# Designing a minibinder for a Ureaplasma YlxM family DNA-binding protein

Target sequence: MNKINERVYLISLFGFYKNLLTTKQQAYFQKHYYADWSLTEIADEFDVSKNAVYDSLQKIYKLLYKYEMQLHLYEKHIARMDLYERLNDEQLKNDFLRIEAL

Starting binder: SLLSKLDADRELSPAEKKEGFKSVEEEAESELEEILDENDVDDETKEELKKELKENLRHIRAALSRPITGGEFQAARRALMGGLKDVKEELAQ

Predicted starting complex, target first:
């Protein structure tokens, strides 16, 4: 059975780790995943081959997974939000959200 | 809708994040219910798909925990709805 979408996960990892990528890597990811540019359109814009764009995107995916494997920022956030959902104190909930926004 | 009014290049406010997530959650849950109603899906597959949708909504909520623009949020929404479209096409075969 097909999973709904690994792309949603990659977008989430990018949100946590984008500042660890180069400006060019951020641009490739954003054009492809946020702007829905094809590999060909990205290649034309950056004056590189389609294969070079593909290779760059593969490296970006590997870096995002590597950072998550080493830092666990996404996994820890999910775990903390599961605890948050069980809180009944509105002031404590607000304090929790303030810390998460840092 | 609120989603159509989001500026792609501006960071979402806390209020926009909250309303945007509610909108995506409602859209995705309604679409999955429609897919399950239109197809004869066994109970095991139905529960797995509901679990997968919940996991993907958690991914979107995690993305909203960081500074995010309207364009970035819309990309996450499109990825989720595209995945549901793929599920619908798979079940229709």
């Amino acid at each position: 059975m097909n999973k709904i979408n690994e792309r949603v996960y990659l977008i989430s990892l990018f949100g946590f780790y984008k500042n660890l990528l180069t400006t060019k890597q951020q641009a490739y990811f954003q054009k492809h995943y946020y702007a829905d540019w094809s590999l060909t359109e990205i290649a034309d814009e950056f004056d590189v081959s389609k294969n070079a764009v593909y290779d760059s995107l593969q490296k970006i995916y590997k870096l995002l997974y590597k950072y998550e494997m080493q830092l666990h920022l996404y996994e820890k956030h999910i775990a903390r939000m599961d605890l948050y959902e069980r809180l009944n104190d509105e002031q404590l909930k607000n304090d929790f959200l303030r810390i998460e926004a840092l | 809708s609120l989603l159509s009014k989001l500026d792609a290049d501006r960071e979402l406010s806390p209020a926009e994040k909250k309303e945007g997530f509610k909108s995506v959650e409602e859209e995705a849950e309604s679409e999955l219910e429609e897919i399950l109603d239109e197809n004869d899906v066994d109970d095991e597959t139905k529960e797995e798909l509901k679990k997968e949708l919940k996991e993907n909504l958690r991914h979107i909520r995690a993305a909203l925990s960081r500074p995010i623009t309207g364009g970035e949020f819309q990309a996450a929404r499109r990825a989720l709805m595209g995945g549901l479209k793929d599920v619908k096409e798979e079940l229709a075969q």

All structures and binding outcomes here come from computation, and none has been measured.

## Trial 1: His59→Thr

What does a smaller polar side chain do in the binder's second helix?

Result: Predicted binding is about the same. Neither version has a reliably modelled position on the target, so there are no contacts to compare. The starting binder remains the template, the best design so far, on which each trial builds.

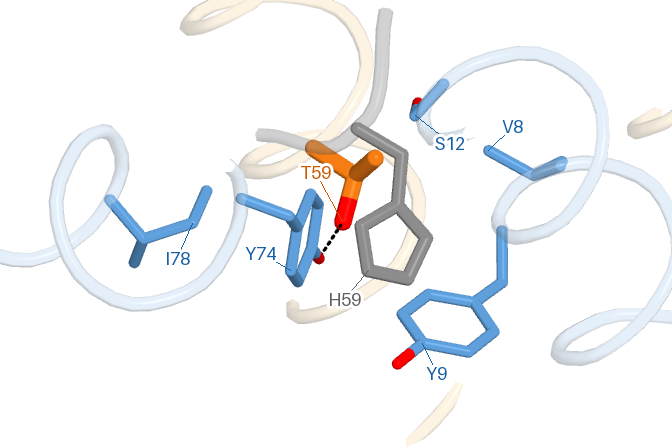
His59→Thr, with the old side chain gray, the new one orange, and target Val8, Tyr9, Ser12, Tyr74 and Ile78 blue. Dashes in these pictures mark polar contacts in a single prediction; a bond that most other predictions lack is treated as absent in the text.

## Trial 2: Asn56→Ala

What happens when an amide in helix 2 shrinks to a methyl group?

Result: Predicted affinity rises. The previously uncertain complex takes a defined arrangement, with binder Ala56 against target Ile4 and Asn5. Alanine is compact and favors helices, which probably lets helix 2 sit close to the target. Ala56 enters the template.

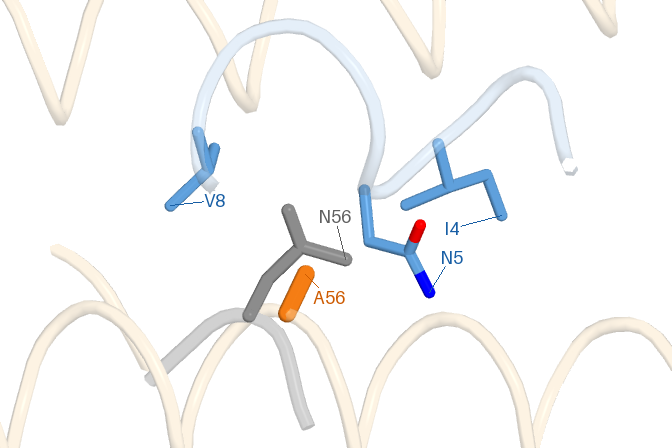
Asn56→Ala beside target Ile4, Asn5 and Val8.

## Trial 3: Glu52→His + Arg58→Asn + Leu80→Lys

How does the binder respond to moving charges across helices 2 and 3?

Result: It is a far poorer predicted binder, with no dependable placement. In the template, Glu52 rests on target Asn2 and Ile4, Arg58 forms a salt bridge with target Asp82, and Leu80 grazes target Ile4 and Val8. Removing the bridge or putting lysine near those hydrophobic residues could each hurt. The template stays.

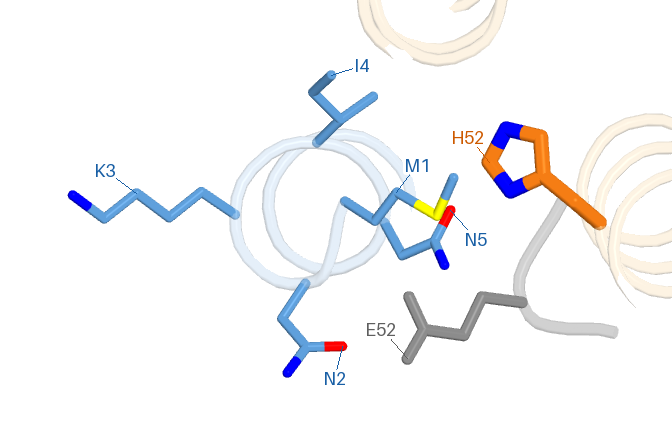
Glu52→His beside target Met1 through Asn5.

## Trial 4: Ile60→Val + Ala76→Gln

What comes of a shorter side chain in helix 2 and a longer one in helix 3?

Result: The modelled interaction gets stronger. Binder Ala76 only brushed target Val8 and Ile11, whereas Gln76 lies against Ile11 and hydrogen-bonds to Ser12. Binder Val60 touches Val8 less than isoleucine did. Elsewhere, binder Asp86 gains a salt bridge with target Arg7, and binder Arg66 loses its hydrogen bond to the target's Gly15 backbone. Glutamine's reach seems the likelier benefit, though it is not tested alone. Both changes carry forward.

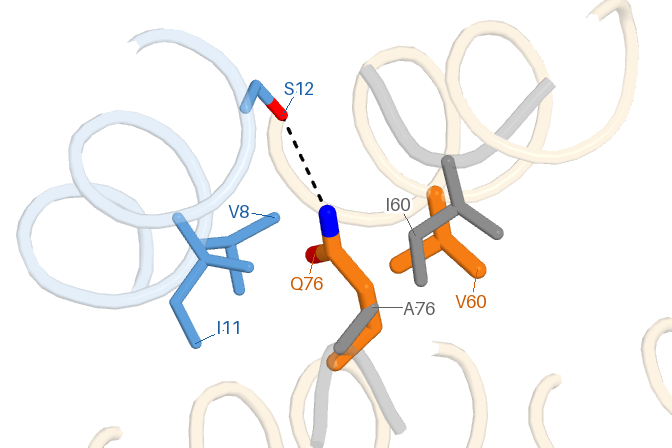
Ala76→Gln and Ile60→Val beside target Val8, Ile11 and Ser12.

## Trial 5: Arg78→Ala + Glu90→Arg

What follows from removing one charge and reversing another in helix 3?

Result: Predicted binding is weaker. Binder Arg78 hydrogen-bonded to the backbone of target Tyr34 and lay against Asp36, while alanine makes no lasting contact. Binder Glu90 formed a salt bridge with target Lys3, which the like-charged arginine only skims. The bridge from binder Asp86 to target Arg7 also goes. Poorer charge matching is a plausible cause, and neither change is kept.

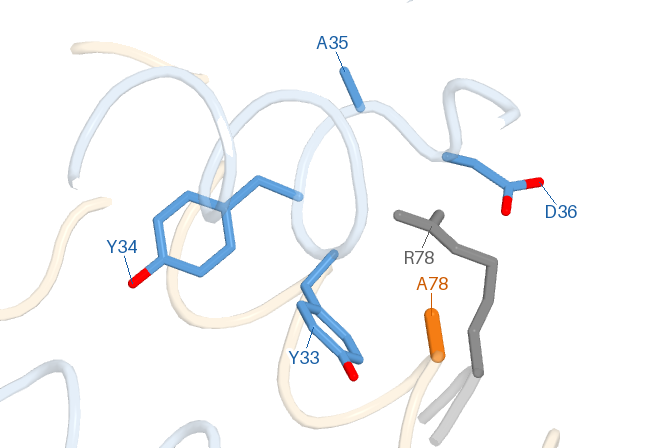
Arg78→Ala beside target Tyr33 through Asp36.

## Trial 6: Gly82→Pro + Gly83→Lys

What if both adjacent glycines in helix 3 are replaced?

Result: Predicted affinity falls sharply, and the binder's placement becomes uncertain. Its Gly82 lay lightly against target Arg7, and Gly83 against target Lys3 and Ile4. Proline tends to disrupt a helix, and lysine brings positive charge to an already positive patch, so either may be responsible. The glycines stay.

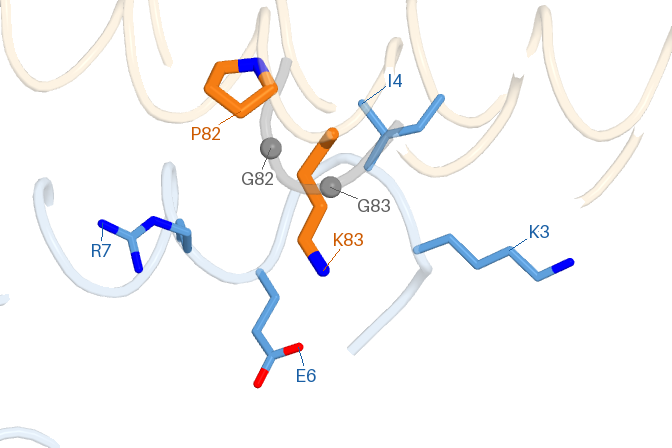
Gly82→Pro and Gly83→Lys beside target Lys3, Ile4, Glu6 and Arg7.

## Trial 7: Arg58→Glu + Gln76→Arg + Leu80→Phe

How does a charge reversal in helix 2 combine with larger residues in helix 3?

Result: The modelled interaction gets much weaker, leaving no trustworthy arrangement. Binder Glu58 would likely repel target Asp82, the arginine's former partner. Arg76 may fit target Ile11 and Ser12 less well than glutamine, and Phe80 may crowd target Ile4 and Val8, which leucine just touched. These effects cannot be separated, and all are discarded.

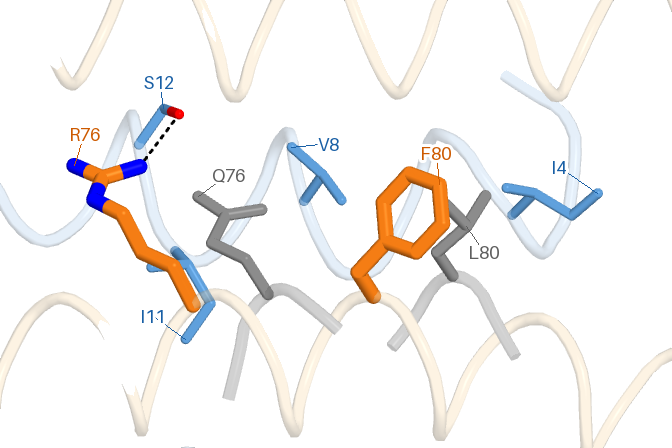
Gln76→Arg and Leu80→Phe beside target Ile4, Val8, Ile11 and Ser12.

## Trial 8: Glu55→Gln + Ala79→Ser

What do an amide in helix 2 and a hydroxyl in helix 3 do?

Result: The pair is predicted to weaken binding. Binder residue 55 meets target Asn5 either way. Ser79 keeps alanine's contact with target Arg7 but trades packing against Val8 for a hydrogen bond to its backbone. Binder Glu52 loses a backbone hydrogen bond to Asn5, yet other contacts appear, including binder Leu80 with Val8, so the contacts give no clear explanation. The template is unchanged.

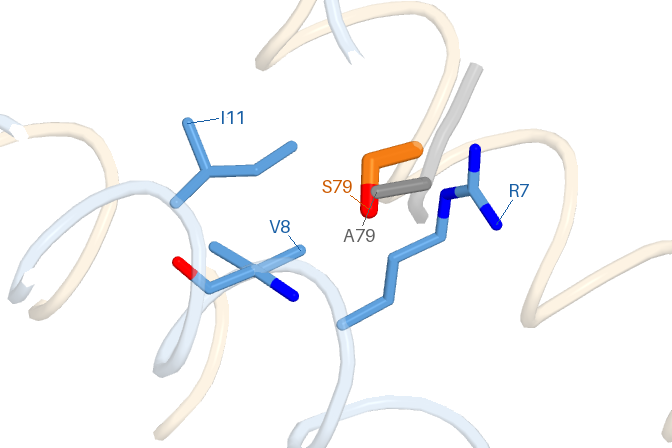
Ala79→Ser beside target Arg7, Val8 and Ile11.

## Trial 9: Glu52→Arg + Glu55→Thr + Glu90→Gln

What is the effect of replacing glutamates that face the target's N-terminus?

Result: Predicted binding is far weaker. Binder Arg52 still touches target Asn2 but loses Ile4 and the backbone hydrogen bond to Asn5. Binder Thr55 stays against Asn5, though Ala56 loses that contact. Binder Gln90 touches target Lys3 without glutamate's salt bridge. This end of the target probably prefers acidic partners, and none of the changes is retained.

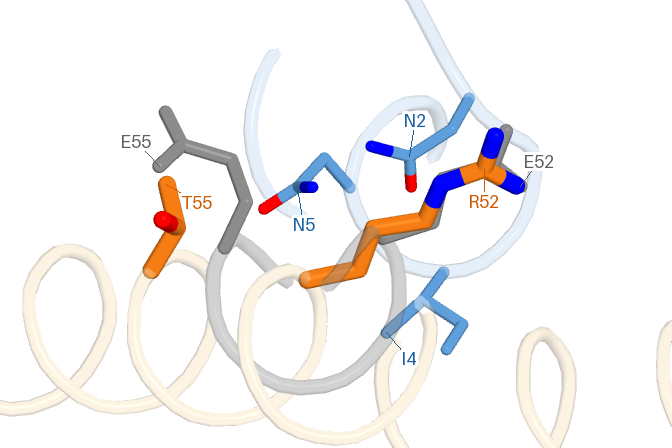
Glu52→Arg and Glu55→Thr beside target Asn2, Ile4 and Asn5.

## Trial 10: Ala56→Asn + Ala75→Gly + Gln76→Ala

What happens when binder positions 56 and 76 revert and position 75 loses its methyl group?

Result: Predicted affinity drops steeply. Asn56 still meets target Asn5, but loses the backbone hydrogen bond to it and the contact with Ile4. Gly75 only skims target Tyr34, where alanine sat snugly. Ala76 gives up the hydrogen bond to target Ser12 and most contact with Ile11. This agrees with trials 2 and 4 without isolating a cause. The template stands.

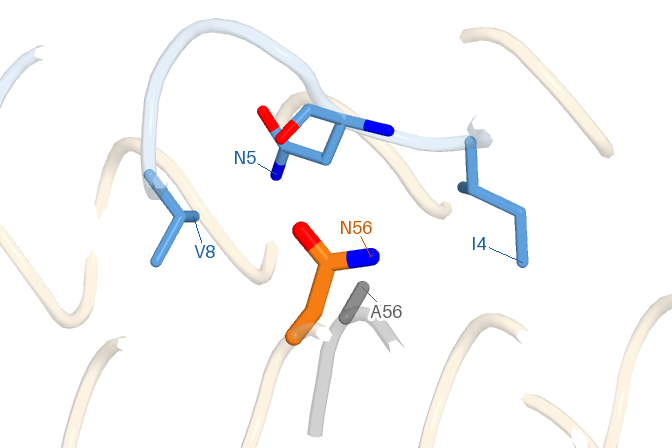
Ala56→Asn beside target Ile4, Asn5 and Val8.

## Trial 11: Glu72→Leu + Gln76→Asp

How do a hydrophobic residue and a short acid fare early in helix 3?

Result: This is a poorer predicted binder. Its Leu72 lies against target Tyr34, as glutamate did. Its Asp76 loses the hydrogen bond to target Ser12 and only grazes Val8 and Ile11, perhaps being too short and too charged for that surface. Target Asn5 gains a hydrogen bond from binder His59 but loses backbone bonds with binder Glu52 and Ala56. Both changes are dropped.

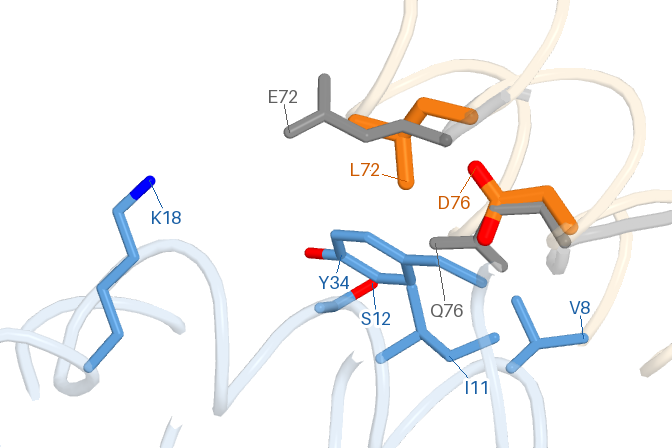
Glu72→Leu and Gln76→Asp beside target Val8, Ile11, Ser12, Lys18 and Tyr34.

## Trial 12: Glu55→Leu + Gly83→Ser

What do leucine in helix 2 and serine in helix 3 bring?

Result: Predicted binding is stronger. Binder Leu55 keeps the contact with target Asn5. Where glycine made only slight contact, Ser83 sits against target Ile4 and hydrogen-bonds to Arg7. Binder Leu49 and Leu53 also meet Ile4, and the Gly82 backbone bonds to Arg7. Better enclosure of Ile4 may outweigh the backbone bonds that binder Glu52 and Ala56 lose with Asn5. Both changes join the template.

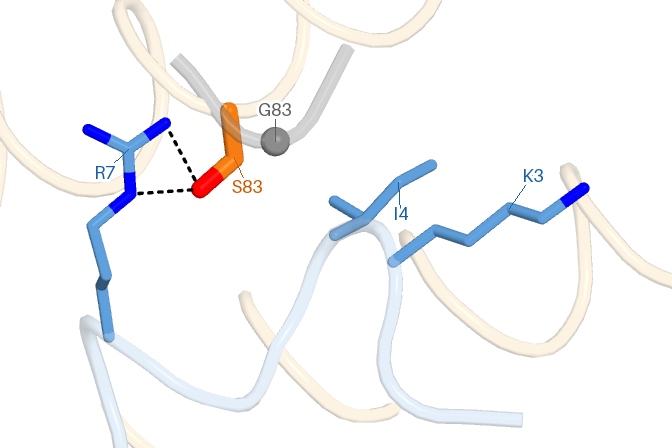
Gly83→Ser beside target Lys3, Ile4 and Arg7.

## Trial 13: Arg58→Lys + Val60→Ile + Glu72→His

How do conservative swaps in helix 2 combine with a ring in helix 3?

Result: Together they are predicted to strengthen binding. Binder Lys58 preserves the salt bridge with target Asp82, and Ile60 restores firmer contact with target Val8. His72 gives up glutamate's bridge to target Lys18 but rests against Ile11 and Tyr34, hydrogen-bonding to the latter. Binder Ala75 gains contact with Ile11, and Gln76 with Val8. Closer packing on this hydrophobic face probably helps, and the whole set is adopted.

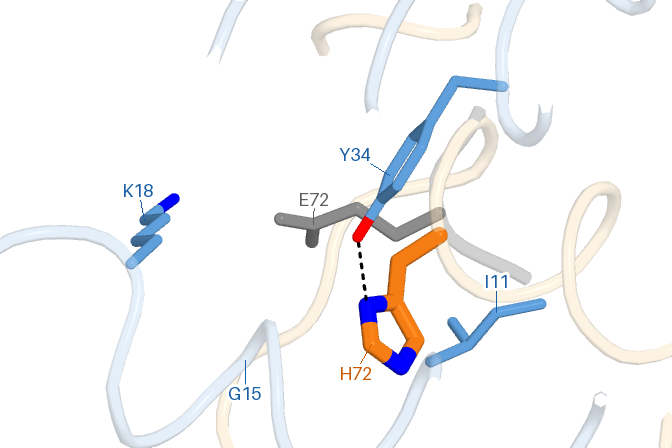
Glu72→His beside target Ile11, Gly15, Lys18 and Tyr34.

## Trial 14: Glu52→Asp + Ile60→Met + Ser65→Arg

What follows from a shorter acid, a methionine and an arginine along helix 2?

Result: Predicted affinity rises. Binder Asp52 keeps glutamate's hydrogen bonds to the backbone of target Lys3 and Ile4, adds bonds to Asn5 and touches Met1. It appears to cap the target's first helix, where exposed backbone NH groups suit a carboxylate. Binder Arg65 trades serine's hydrogen bond with target His77 for one to the Met81 backbone and salt bridges with Asp82 and Glu85. Binder Met60 only brushes target Val8, so the gain more plausibly comes from the other changes. All carry forward.

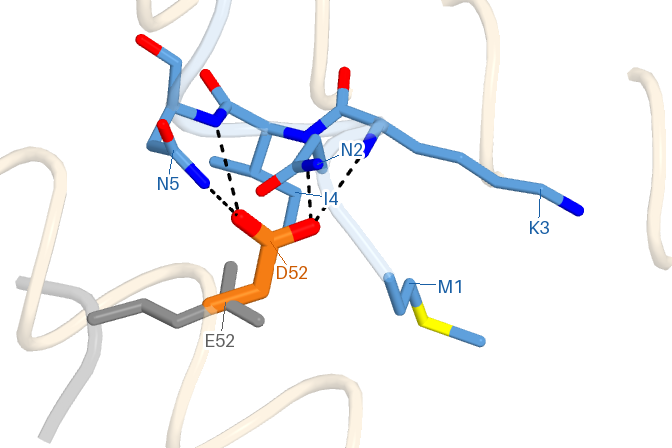
Glu52→Asp beside target Met1 through Asn5.

## Trial 15: Leu49→Ile + Arg66→Ala + Ser83→Gln

What happens when helix 2, the following loop and helix 3 change together?

Result: The design is a much poorer predicted binder. Its Ile49 touches target Met1 more lightly than leucine did, and its Glu48 and Asp52 lose Met1. In the loop, Ala66 abandons arginine's contact with target Phe16 and scarcely reaches His77. Gln83 still meets target Ile4 and hydrogen-bonds to the Lys3 and Arg7 backbone. The lost packing may outweigh these new bonds. The template holds.

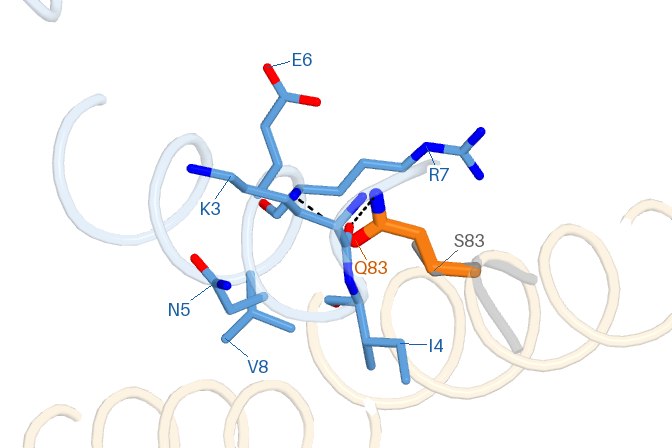
Ser83→Gln beside target Lys3 through Val8.

## Trial 16: Leu49→Thr + Leu84→His

How does the binder fare with polar residues replacing leucines in helices 2 and 3?

Result: The modelled interaction gets far weaker. Binder Thr49 loses target Met1 and only grazes Ile4, while His84 loses leucine's contact with Ile4. Binder Asp52 also loses its bonds to the target backbone, suggesting that the leucines help seat the cap. Gains elsewhere, including a bridge from binder Lys58 to target Asp82, do not compensate. The leucines stay.

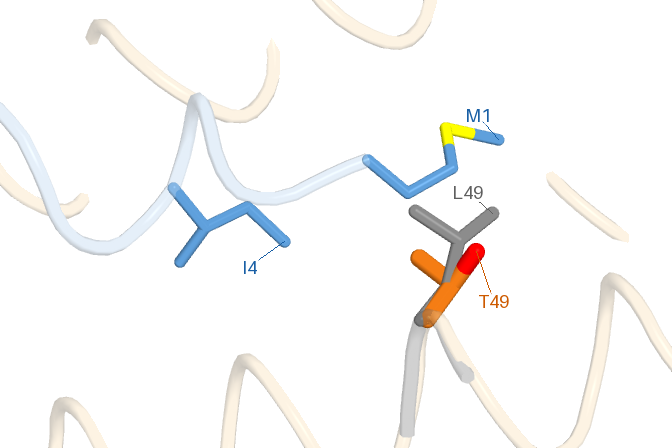
Leu49→Thr beside target Met1 and Ile4, with the old binder overlaid on the new pose.

## Trial 17: Asp52→Thr + Arg65→Lys

What do a neutral hydroxyl and a different positive group do in helix 2?

Result: Predicted affinity falls sharply. Binder Thr52 touches target Asn2 and Ile4 and hydrogen-bonds to Asn2, but the capping bonds vanish. Binder Lys65 lies against target Met81, Tyr84 and Leu97 without arginine's hydrogen bond or salt bridges. Binder Leu53 and Ala56 lose target Ile4, and Leu55 loses Asn5. Either change could drive the decline, and neither is kept.

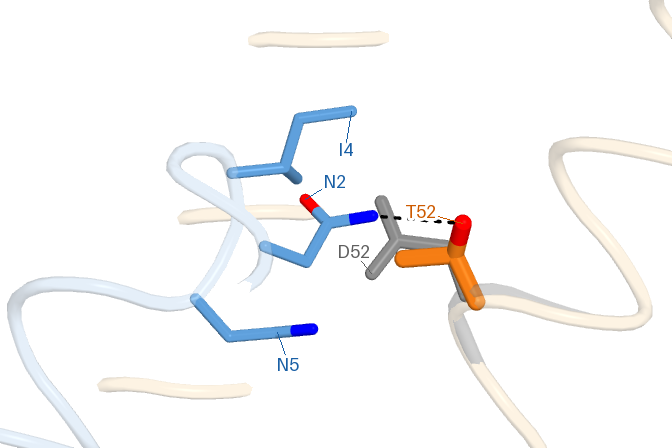
Asp52→Thr beside target Asn2, Ile4 and Asn5, with the old binder overlaid on the new pose.

## The resulting design

The best design comes from trial 14. It is a far better predicted binder than the start, with a confidently modelled interface.

Final sequence: SLLSKLDADRELSPAEKKEGFKSVEEEAESELEEILDENDVDDETKEELKKDLKLALKHMRAALRRPITGGHFQAQRRALMGSLKDVKEELAQ

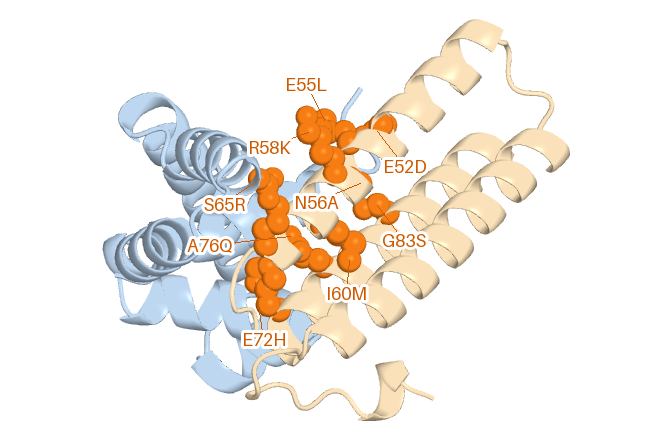
The final complex, with the target pale blue, the binder pale orange and side chains that differ from the start as orange spheres.

## What does this target want from a binder?

At the target's N-terminus, the predictions favor an acid at binder position 52, with aspartate capping the helix. Around it they favor hydrophobic contacts: Leu49 for target Met1, and Leu53, compact Ala56 and Leu84 for target Ile4. A small hydroxyl at binder position 83 serves both Ile4 and Arg7.

Along target Val8, Ile11, Ser12 and Tyr34, they favor side chains that can both pack and hydrogen-bond, binder His72 and Gln76, alongside alanine at position 75. Binder Arg66 covers target Phe16 and His77.

They also favor matched charges: binder Arg65 with target Asp82 and Glu85, Arg78 with target Asp36, Asp86 with target Arg7, and Glu90 with target Lys3.

The predictions argue against reversing these charges, replacing the leucines near Met1 and Ile4 with polar residues, shortening Gln76, or putting proline in helix 3. Only Ala56's predicted benefit is shown in isolation, and the other preferences are inferred from grouped changes.